# Refining a nanobody against azurin

Azurin is a small bacterial copper protein that carries electrons. The one targeted here comes from the Bacteroidota/Chlorobiota group.

Target sequence: MLLASCGGGGGESKKDSSKDEGMKIEQKTQEKAEKDVPETVEITIEGDDQMKFNMKKIEVYEGQTVKLTLKHVGKMTKKAMGHNWVLLAKGVDKAAFGAEAAGMENGIENDHIPADRSEDIIAHTKLLGGGEETTIEFEAPEAGGYDFMCSFPGHYASMNGKFIVKKP

The binder is a nanobody (VHH) of 117 residues, with the starting sequence: QVQLVESGGGLVQAGGSLRLSCAASGIIFRSYSVAWYRQDPGKQRALVARISTVGRLSYDDSVKGRFTISRDNAKNTVHLQMNSLKPEDTAVYYCNARNFRIQEEYWGQGTQVTVSS

Predicted starting complex, target first:
Amino acid sequence: MLLASCGGGGGESKKDSSKDEGMKIEQKTQEKAEKDVPETVEITIEGDDQMKFNMKKIEVYEGQTVKLTLKHVGKMTKKAMGHNWVLLAKGVDKAAFGAEAAGMENGIENDHIPADRSEDIIAHTKLLGGGEETTIEFEAPEAGGYDFMCSFPGHYASMNGKFIVKKP
Amino acid sequence: QVQLVESGGGLVQAGGSLRLSCAASGIIFRSYSVAWYRQDPGKQRALVARISTVGRLSYDDSVKGRFTISRDNAKNTVHLQMNSLKPEDTAVYYCNARNFRIQEEYWGQGTQVTVSS
């Protein structure tokens, strides 16, 4: 049958025979055991005028330097449709965080980032209006699952996702 | 008041070894990602090796298998064991400590490594 006959590939050319195959398998196995994971990962995420991020899941490796760029690809003003990107610590109640951020006095001026929640935030961008972008750098935290969101009033329910940190 | 003090540089024959050390004071050391960089004349500093706050190790491809970075959080030190040295490893080496959460970064003054053929 097809599978068995392909085992030999006719041992042709192969430029070398021999196959041999066992040796190639061993070499591939050894090469895979030493995988490279880059020190830095670059991520671009977009927010639009429909209150959507263009992705719901970000995957990185523990301890990587993360360069994250947020782009507001809409046209509405910061006051009308502001976007930020906020990465929450494990176990933070996303709805409670969002409600506090929405109710901030001088929210726009302070990027809708509550000053008293600094221990609940791993990283965040400033608040953007349409056509703006910003880049932040941070170290990926311990392996595990984390939530990200936009904390502009009313946005957290539709503008959120998972930030998955894997062990290398 | 923050200080990063390097030591261990010098002149060595090709094939030899050196151990660079960096002692940190004035910071909560465990909260910093620490690294060694090198600088060639006329060029920007380039990363050689990094050990993150969670222990992730990163190496430039040119030094993998020859250099080992380590840290001792109890002594506030970071080290670079440099084995099988080549003339191309000649550079000024800098200790770097960076805390991404509070956006603080510090540099040592550098230590010269010279590898003769």
């Amino acid at each position: 049958m097809l599978l068995a006959s392909c085992g030999g590939g006719g041992g042709e050319s192969k430029k070398d025979s021999s196959k041999d195959e066992g040796m190639k398998i061993e070499q591939k196995t050894q090469e895979k055991a030493e995988k490279d994971v880059p020190e830095t990962v670059e991520i671009t995420i977009e927010g639009d005028d429909q209150m959507k991020f263009n992705m719901k899941k970000i995957e990185v490796y523990e301890g990587q330097t993360v360069k994250l760029t947020l782009k507001h690809v809409g046209k509405m003003t910061k006051k009308a449709m502001g976007h930020n990107w906020v990465l929450l610590a494990k176990g933070v109640d996303k709805a409670a965080f969002g409600a506090e951020a929405a109710g901030m006095e001088n929210g726009i001026e302070n990027d809708h980032i509550p000053a008293d929640r600094s221990e609940d935030i791993i990283a965040h961008t400033k608040l953007l209006g349409g056509g703006e972008e910003t880049t932040i750098e941070f170290e990926a935290p311990e392996a595990g699952g984390y939530d990200f969101m936009c904390s502009f009033p009313g946005h957290y329910a539709s503008m959120n996702g998972k930030f998955i940190v894997k062990k290398p | 008041q923050v200080q990063l003090v390097e030591s261990g540089g010098g002149l060595v024959q090709a094939g030899g070894s050196l151990r660079l050390s960096c002692a940190a004071s004035g910071i909560i050391f465990r909260s910093y990602s620490v690294a060694w960089y090198r600088q060639d004349p006329g060029k920007q500093r380039a990363l050689v090796a990094r050990i993150s706050t969670v222990g992730r190790l990163s190496y430039d491809d040119s030094v993998k298998g020859r250099f080992t970075i380590s840290r001792d959080n109890a002594k506030n030190t970071v080290h670079l064991q440099m084995n099988s040295l080549k003339p191309e490893d000649t550079a000024v080496y800098y200790c770097n400590a960076r805390n991404f959460r509070i956006q603080e970064e510090y540099w040592g003054q550098g230590t010269q490594v010279t590898v003769s053929s």

The site on azurin combines strand residues, including G63, T65 and E137 to A140, with loop residues such as V37, E39, E62, I121 and P168, and the helical S118 and E119. Numbering is sequential along each chain and follows no antibody scheme. All structures and binding effects here are computed, not measured, and may be mistaken.

Each design makes one or two replacements in the current lead, the best design so far. At first this is the starting nanobody, which has no reliable modelled pose on azurin.

## T53R

Replacing threonine with arginine at position 53, in the binder's CDR2, gives a poorer predicted binder. Neither version can be placed on the target with confidence, so contacts cannot explain the difference. T53 stays.

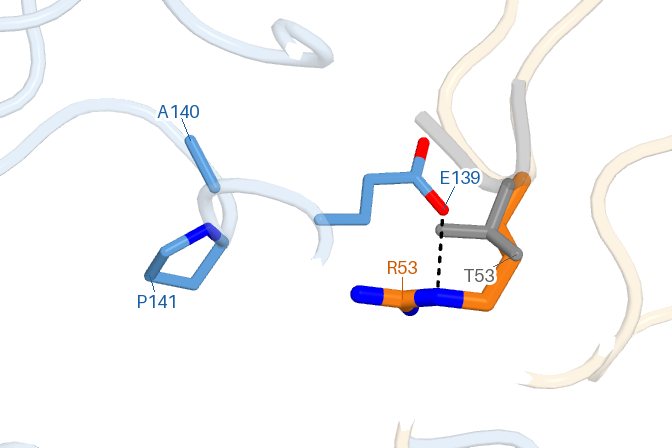
T53R near target E139, A140 and P141, with the old binder laid onto the new pose, the old side chain gray, the new one orange and target residues blue. These views use one predicted model apiece and draw its polar contacts as dashes; the text goes by what most predictions agree on, which may be fewer bonds.

## S52A

S52A removes a hydroxyl from CDR2, and predicted affinity rises sharply. The nanobody now has a well-defined pose, with A52 resting against target G63 and E139. Glycine leaves its backbone exposed, and a methyl group may fit there without the cost of burying a polar hydroxyl. This design becomes the current lead.

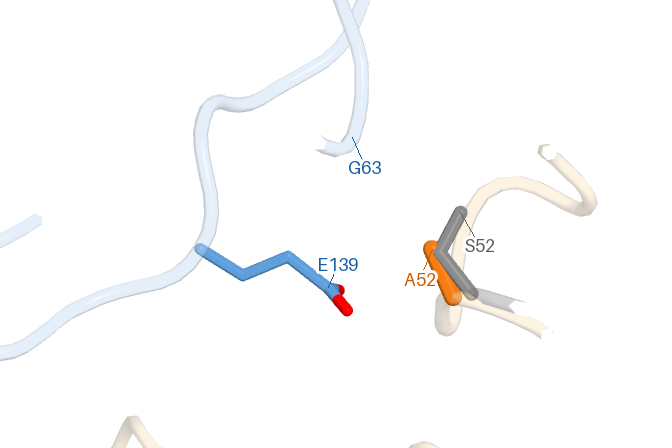
S52A beside target G63 and E139.

## A52R

Arginine at the same position brings a predicted loss. R52 keeps alanine's packing partners, adds salt bridges to target E39 and E139, and hydrogen-bonds to the G63 backbone. The pose shifts, however: binder S33 gains a hydrogen bond to E139 while the binder's T53 backbone loses one. The new bonds may not repay the cost of accommodating a long side chain.

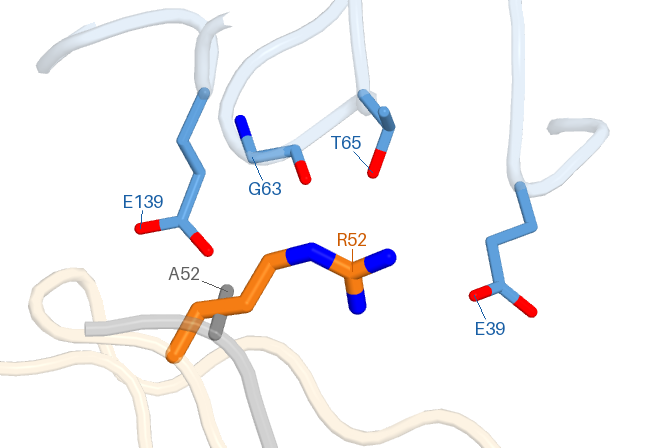
A52R with target E39, G63, T65 and E139.

## F100I

In CDR3, F100I makes a far poorer predicted binder. The phenylalanine lies across target T65, E137, F138 and E139, whereas isoleucine leaves no dependable pose. Both are hydrophobic, so shape may matter: isoleucine branches right beside the backbone.

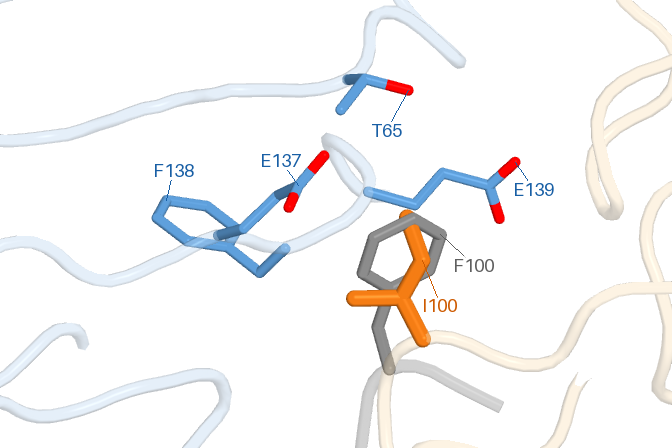
F100I with target T65, E137, F138 and E139.

## S33I and R101L

Pairing S33I in CDR1 with R101L in CDR3 causes a large predicted loss. In the current lead, S33 only grazes target E139, while R101 hydrogen-bonds to the backbone of target S118. Leucine's side chain cannot make that bond, and the pose becomes uncertain, but either replacement could be responsible.

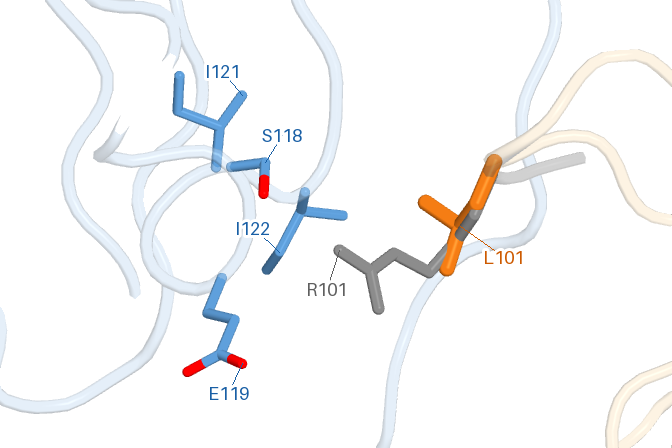
R101L near target S118, E119, I121 and I122.

## R56D and F100K

With R56D in CDR2 and F100K in CDR3, predicted affinity falls steeply. R56 normally lies against target V37 and G63 and hydrogen-bonds to the V37 backbone, while F100 covers the strand surface. The pair reverses one charge and puts another in place of an aromatic ring. No reliable pose remains, and this design cannot separate the two effects.

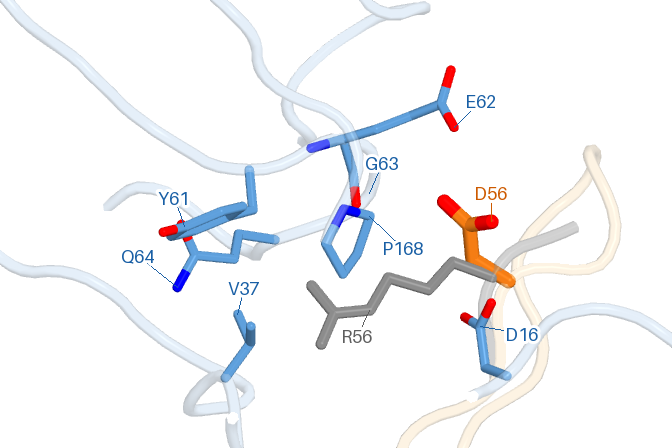
R56D laid onto the earlier design's pose, near target V37, E62, G63 and P168.

## R50N and V54W

Two CDR2 replacements, R50N and V54W, yield a much poorer predicted binder. In the current lead, R50 packs against target E39 and forms a salt bridge with it, and V54 touches target E62. The variant cannot be confidently placed. The lost charge, the bulky tryptophan or both may be the cause.

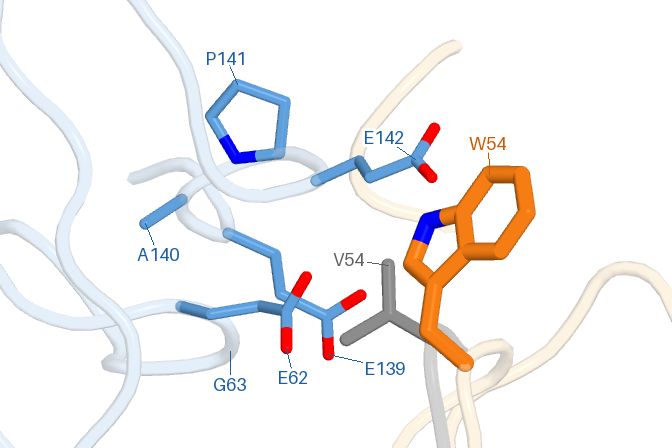
V54W laid onto the earlier design's pose, near target E62, G63 and E139 to E142.

## R101D

Reversing a CDR3 charge with R101D produces a large predicted loss. The hydrogen bond to the target's S118 backbone disappears, and in the shifted pose D101 merely brushes target L2 and L3. Binder R56 also loses its bond to the V37 backbone. Aspartate cannot donate a hydrogen bond as arginine does, and this acidic surface may repel it.

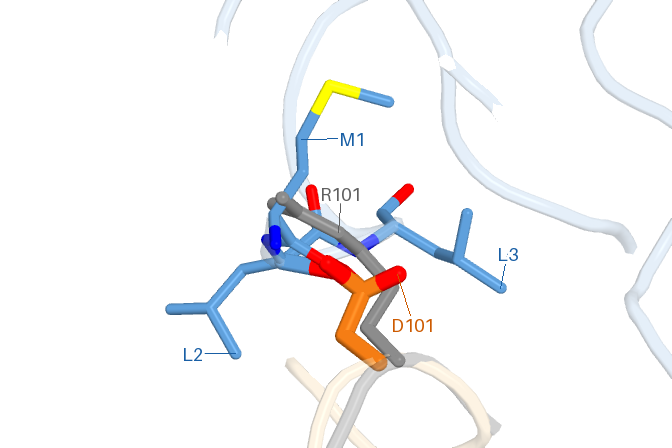
R101D with target M1, L2 and L3, the old binder laid onto the new pose.

## R50Y

Predicted affinity drops sharply with R50Y alone. Tyrosine cannot reproduce the salt bridge to target E39, and the nanobody no longer has a clear pose. This suggests that position 50 depends on arginine's charge or flexible reach.

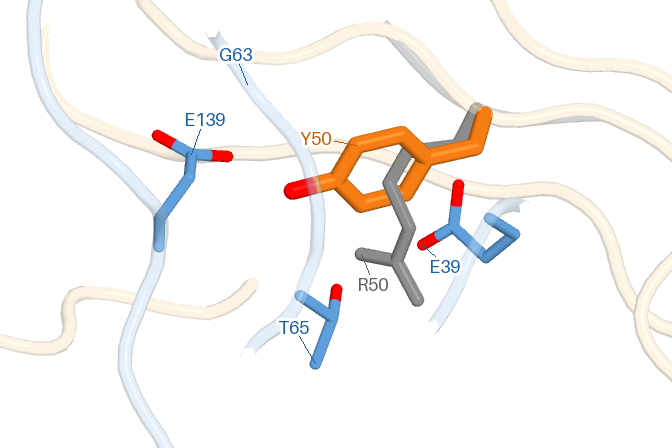
R50Y laid onto the earlier design's pose, with target E39, G63, T65 and E139.

## R98L

The CDR3 replacement R98L gives a poorer predicted binder. R98 forms a salt bridge with target E137, while leucine finds no lasting contact. The pose shifts and binder T53 gains packing against target E139, apparently too little to make up for the lost charge pair.

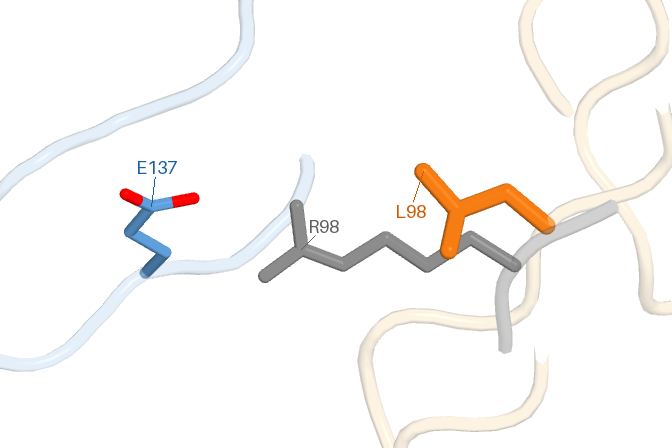
R98L near target E137.

## S33L

S33L, in CDR1, brings a large predicted loss. Serine and leucine both only skim target E139, and the variant even adds contacts to that glutamate: packing from binder T53 and a hydrogen bond from the binder's V54 backbone. The contacts do not explain this result. The current lead still carries only S52A.

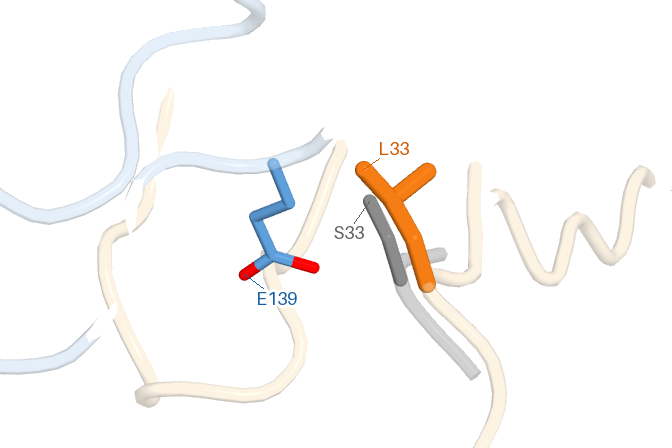
S33L beside target E139.

## F100L

With F100L in CDR3, predicted affinity rises. Leucine keeps the packing against target E137 and F138 but gives up T65 and E139. As the pose shifts, binder A52 leaves E139, and binder R98 trades its salt bridge with E137 for one with E39, plus a hydrogen bond to T65.

Leucine branches farther from the backbone than isoleucine and is smaller than phenylalanine, which may permit this arrangement. The current lead now carries S52A and F100L.

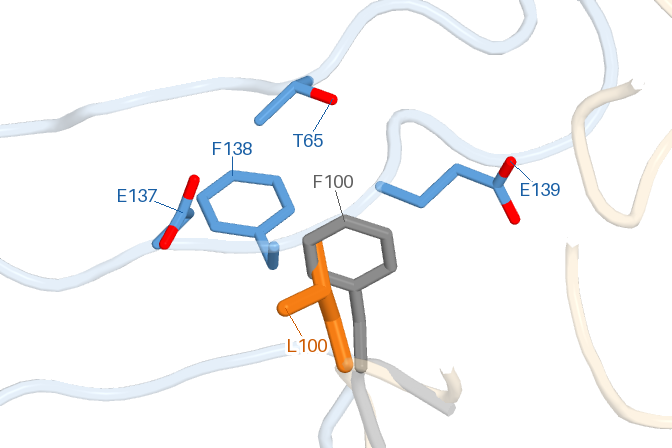
F100L with target T65, E137, F138 and E139, the old binder laid onto the new pose.

## R30S and E104A

Combining R30S in CDR1 with E104A in CDR3 leaves predicted affinity about the same. Neither position holds a steady contact with azurin before or after. The pose shifts and binder S58 settles against target E39, with no evident benefit. The pair is not kept.

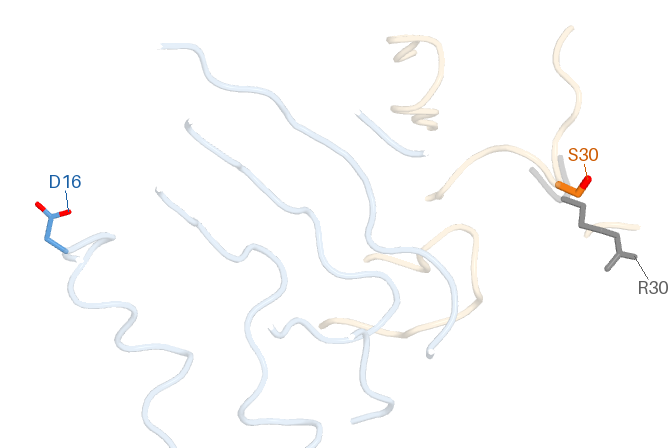
R30S with target D16.

## E104A

On its own, E104A also leaves predicted binding essentially unchanged. The pose moves, but neither glutamate nor alanine engages the target consistently. Comparison with the previous design suggests that R30S has little effect there either. The current lead keeps E104.

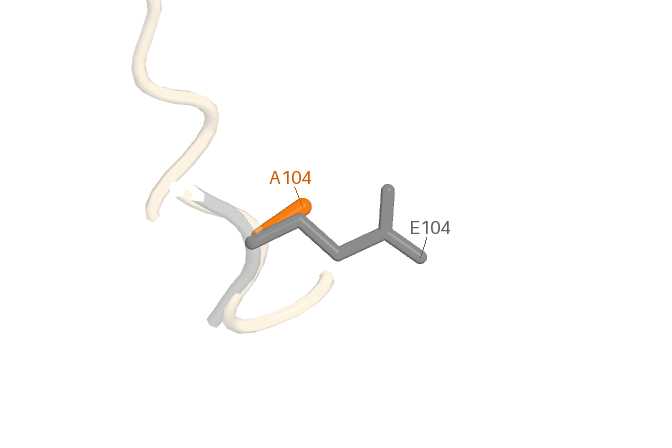
E104A, with no target residue close enough to be drawn.

## R56D

Made alone, R56D gives a far poorer predicted binder. In the current lead, R56 hydrogen-bonds to the target's V37 backbone and lies along V37, G63 and P168. With aspartate, no trustworthy pose emerges. It is probably too short for these contacts, and its charge may be unwelcome near target E62. This replacement could account for the earlier loss with F100K, whose own effect remains unknown.

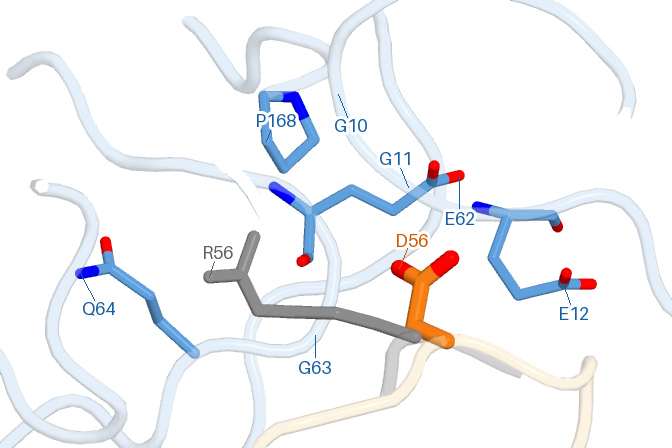
R56D laid onto the earlier design's pose, near target E62, G63, Q64 and P168.

## A52V

A52V adds two methyl groups in CDR2, and predicted affinity falls steeply. Alanine sits against target G63, whereas valine meets E139 instead. The pose shifts, and the binder's framework residue L47 loses its packing with target E39. Valine and arginine both trail alanine, which suggests a tight space where branching near the backbone is especially awkward.

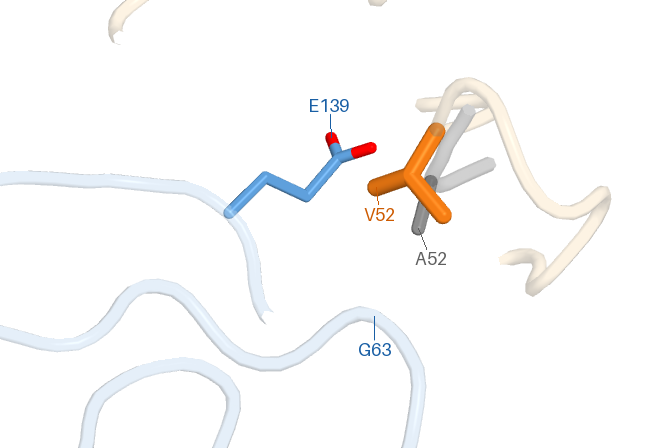
A52V beside target G63 and E139.

## R30S and S58Y

R30S in CDR1 together with S58Y in CDR2 makes a better predicted binder. Position 30 still has no steady target contact. S58 scarcely reaches target E39, but Y58 packs against it, and in the shifted pose binder R56 loses its packing with G63.

An aromatic ring can cover the carbon portion of a glutamate side chain, which may help here. S58Y is not tested alone, however, so the predicted gain belongs to the pair. Both replacements join the current lead.

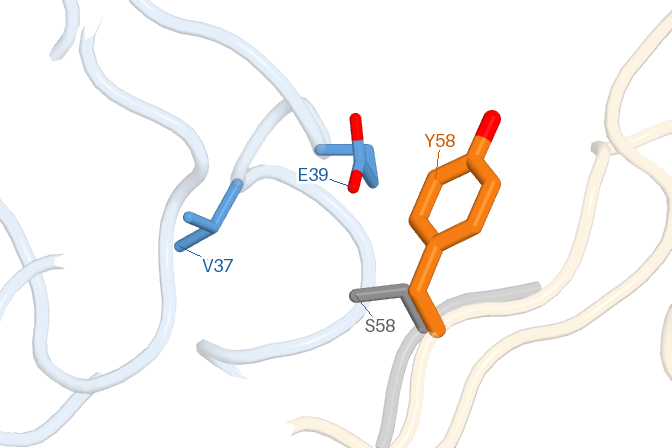
S58Y with target V37 and E39.

## R98S

Shortening a CDR3 side chain with R98S causes a large predicted loss. R98 makes a salt bridge with target E39 and a hydrogen bond with T65, and serine keeps neither. The pose shifts, and binder R101 loses the hydrogen bond it now makes to the target's I121 backbone. The binder's V54 backbone gains a bond to E139 and R56 returns to G63, but these apparently cannot compensate. R98 stays.

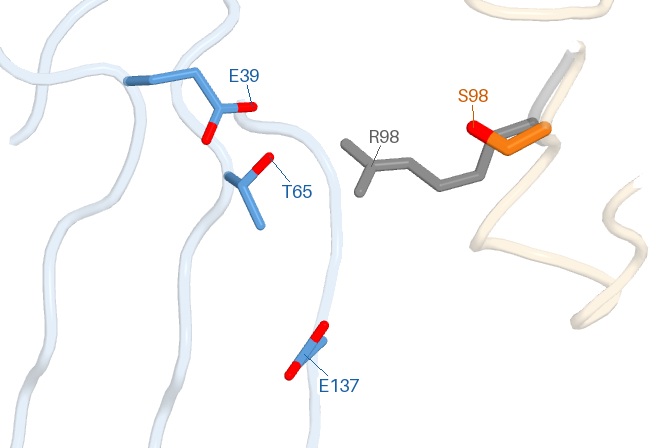
R98S with target E39, T65 and E137.

## The final design

The best design carries R30S, S52A, S58Y and F100L. It is a far better predicted binder than the starting nanobody, and its interface is modelled with confidence.

Final sequence: QVQLVESGGGLVQAGGSLRLSCAASGIIFSSYSVAWYRQDPGKQRALVARIATVGRLYYDDSVKGRFTISRDNAKNTVHLQMNSLKPEDTAVYYCNARNLRIQEEYWGQGTQVTVSS

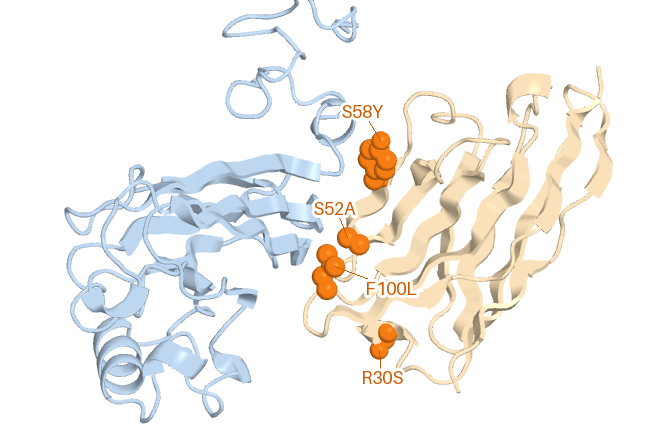
The whole final complex, with azurin pale blue, the nanobody pale orange and the side chains that differ from the start as orange spheres.

## What this target wants from a binder

The predictions favor well-placed arginines against this acidic site. Binder R50 and R98 form salt bridges with target E39, while binder L47 and Y58 pack against it. Binder R56 lies on target V37 and P168, and R101 hydrogen-bonds to the target's I121 backbone. Positive charge alone is not enough, since arginine at binder position 52 or 53 lowers predicted affinity.

At the packing positions, the predictions favor particular shapes: a small, nonpolar alanine at binder position 52 against target G63, and leucine at 100 against target E137 and F138. Binder T53 adds hydrogen bonds to target E139, and V54 rests on target E62. Binder positions 30 and 104 appear to matter little.

The predictions argue against replacing the four interface arginines, including charge reversals at 56 and 101. They also disfavor serine or valine at binder position 52, isoleucine at 100 and leucine at 33.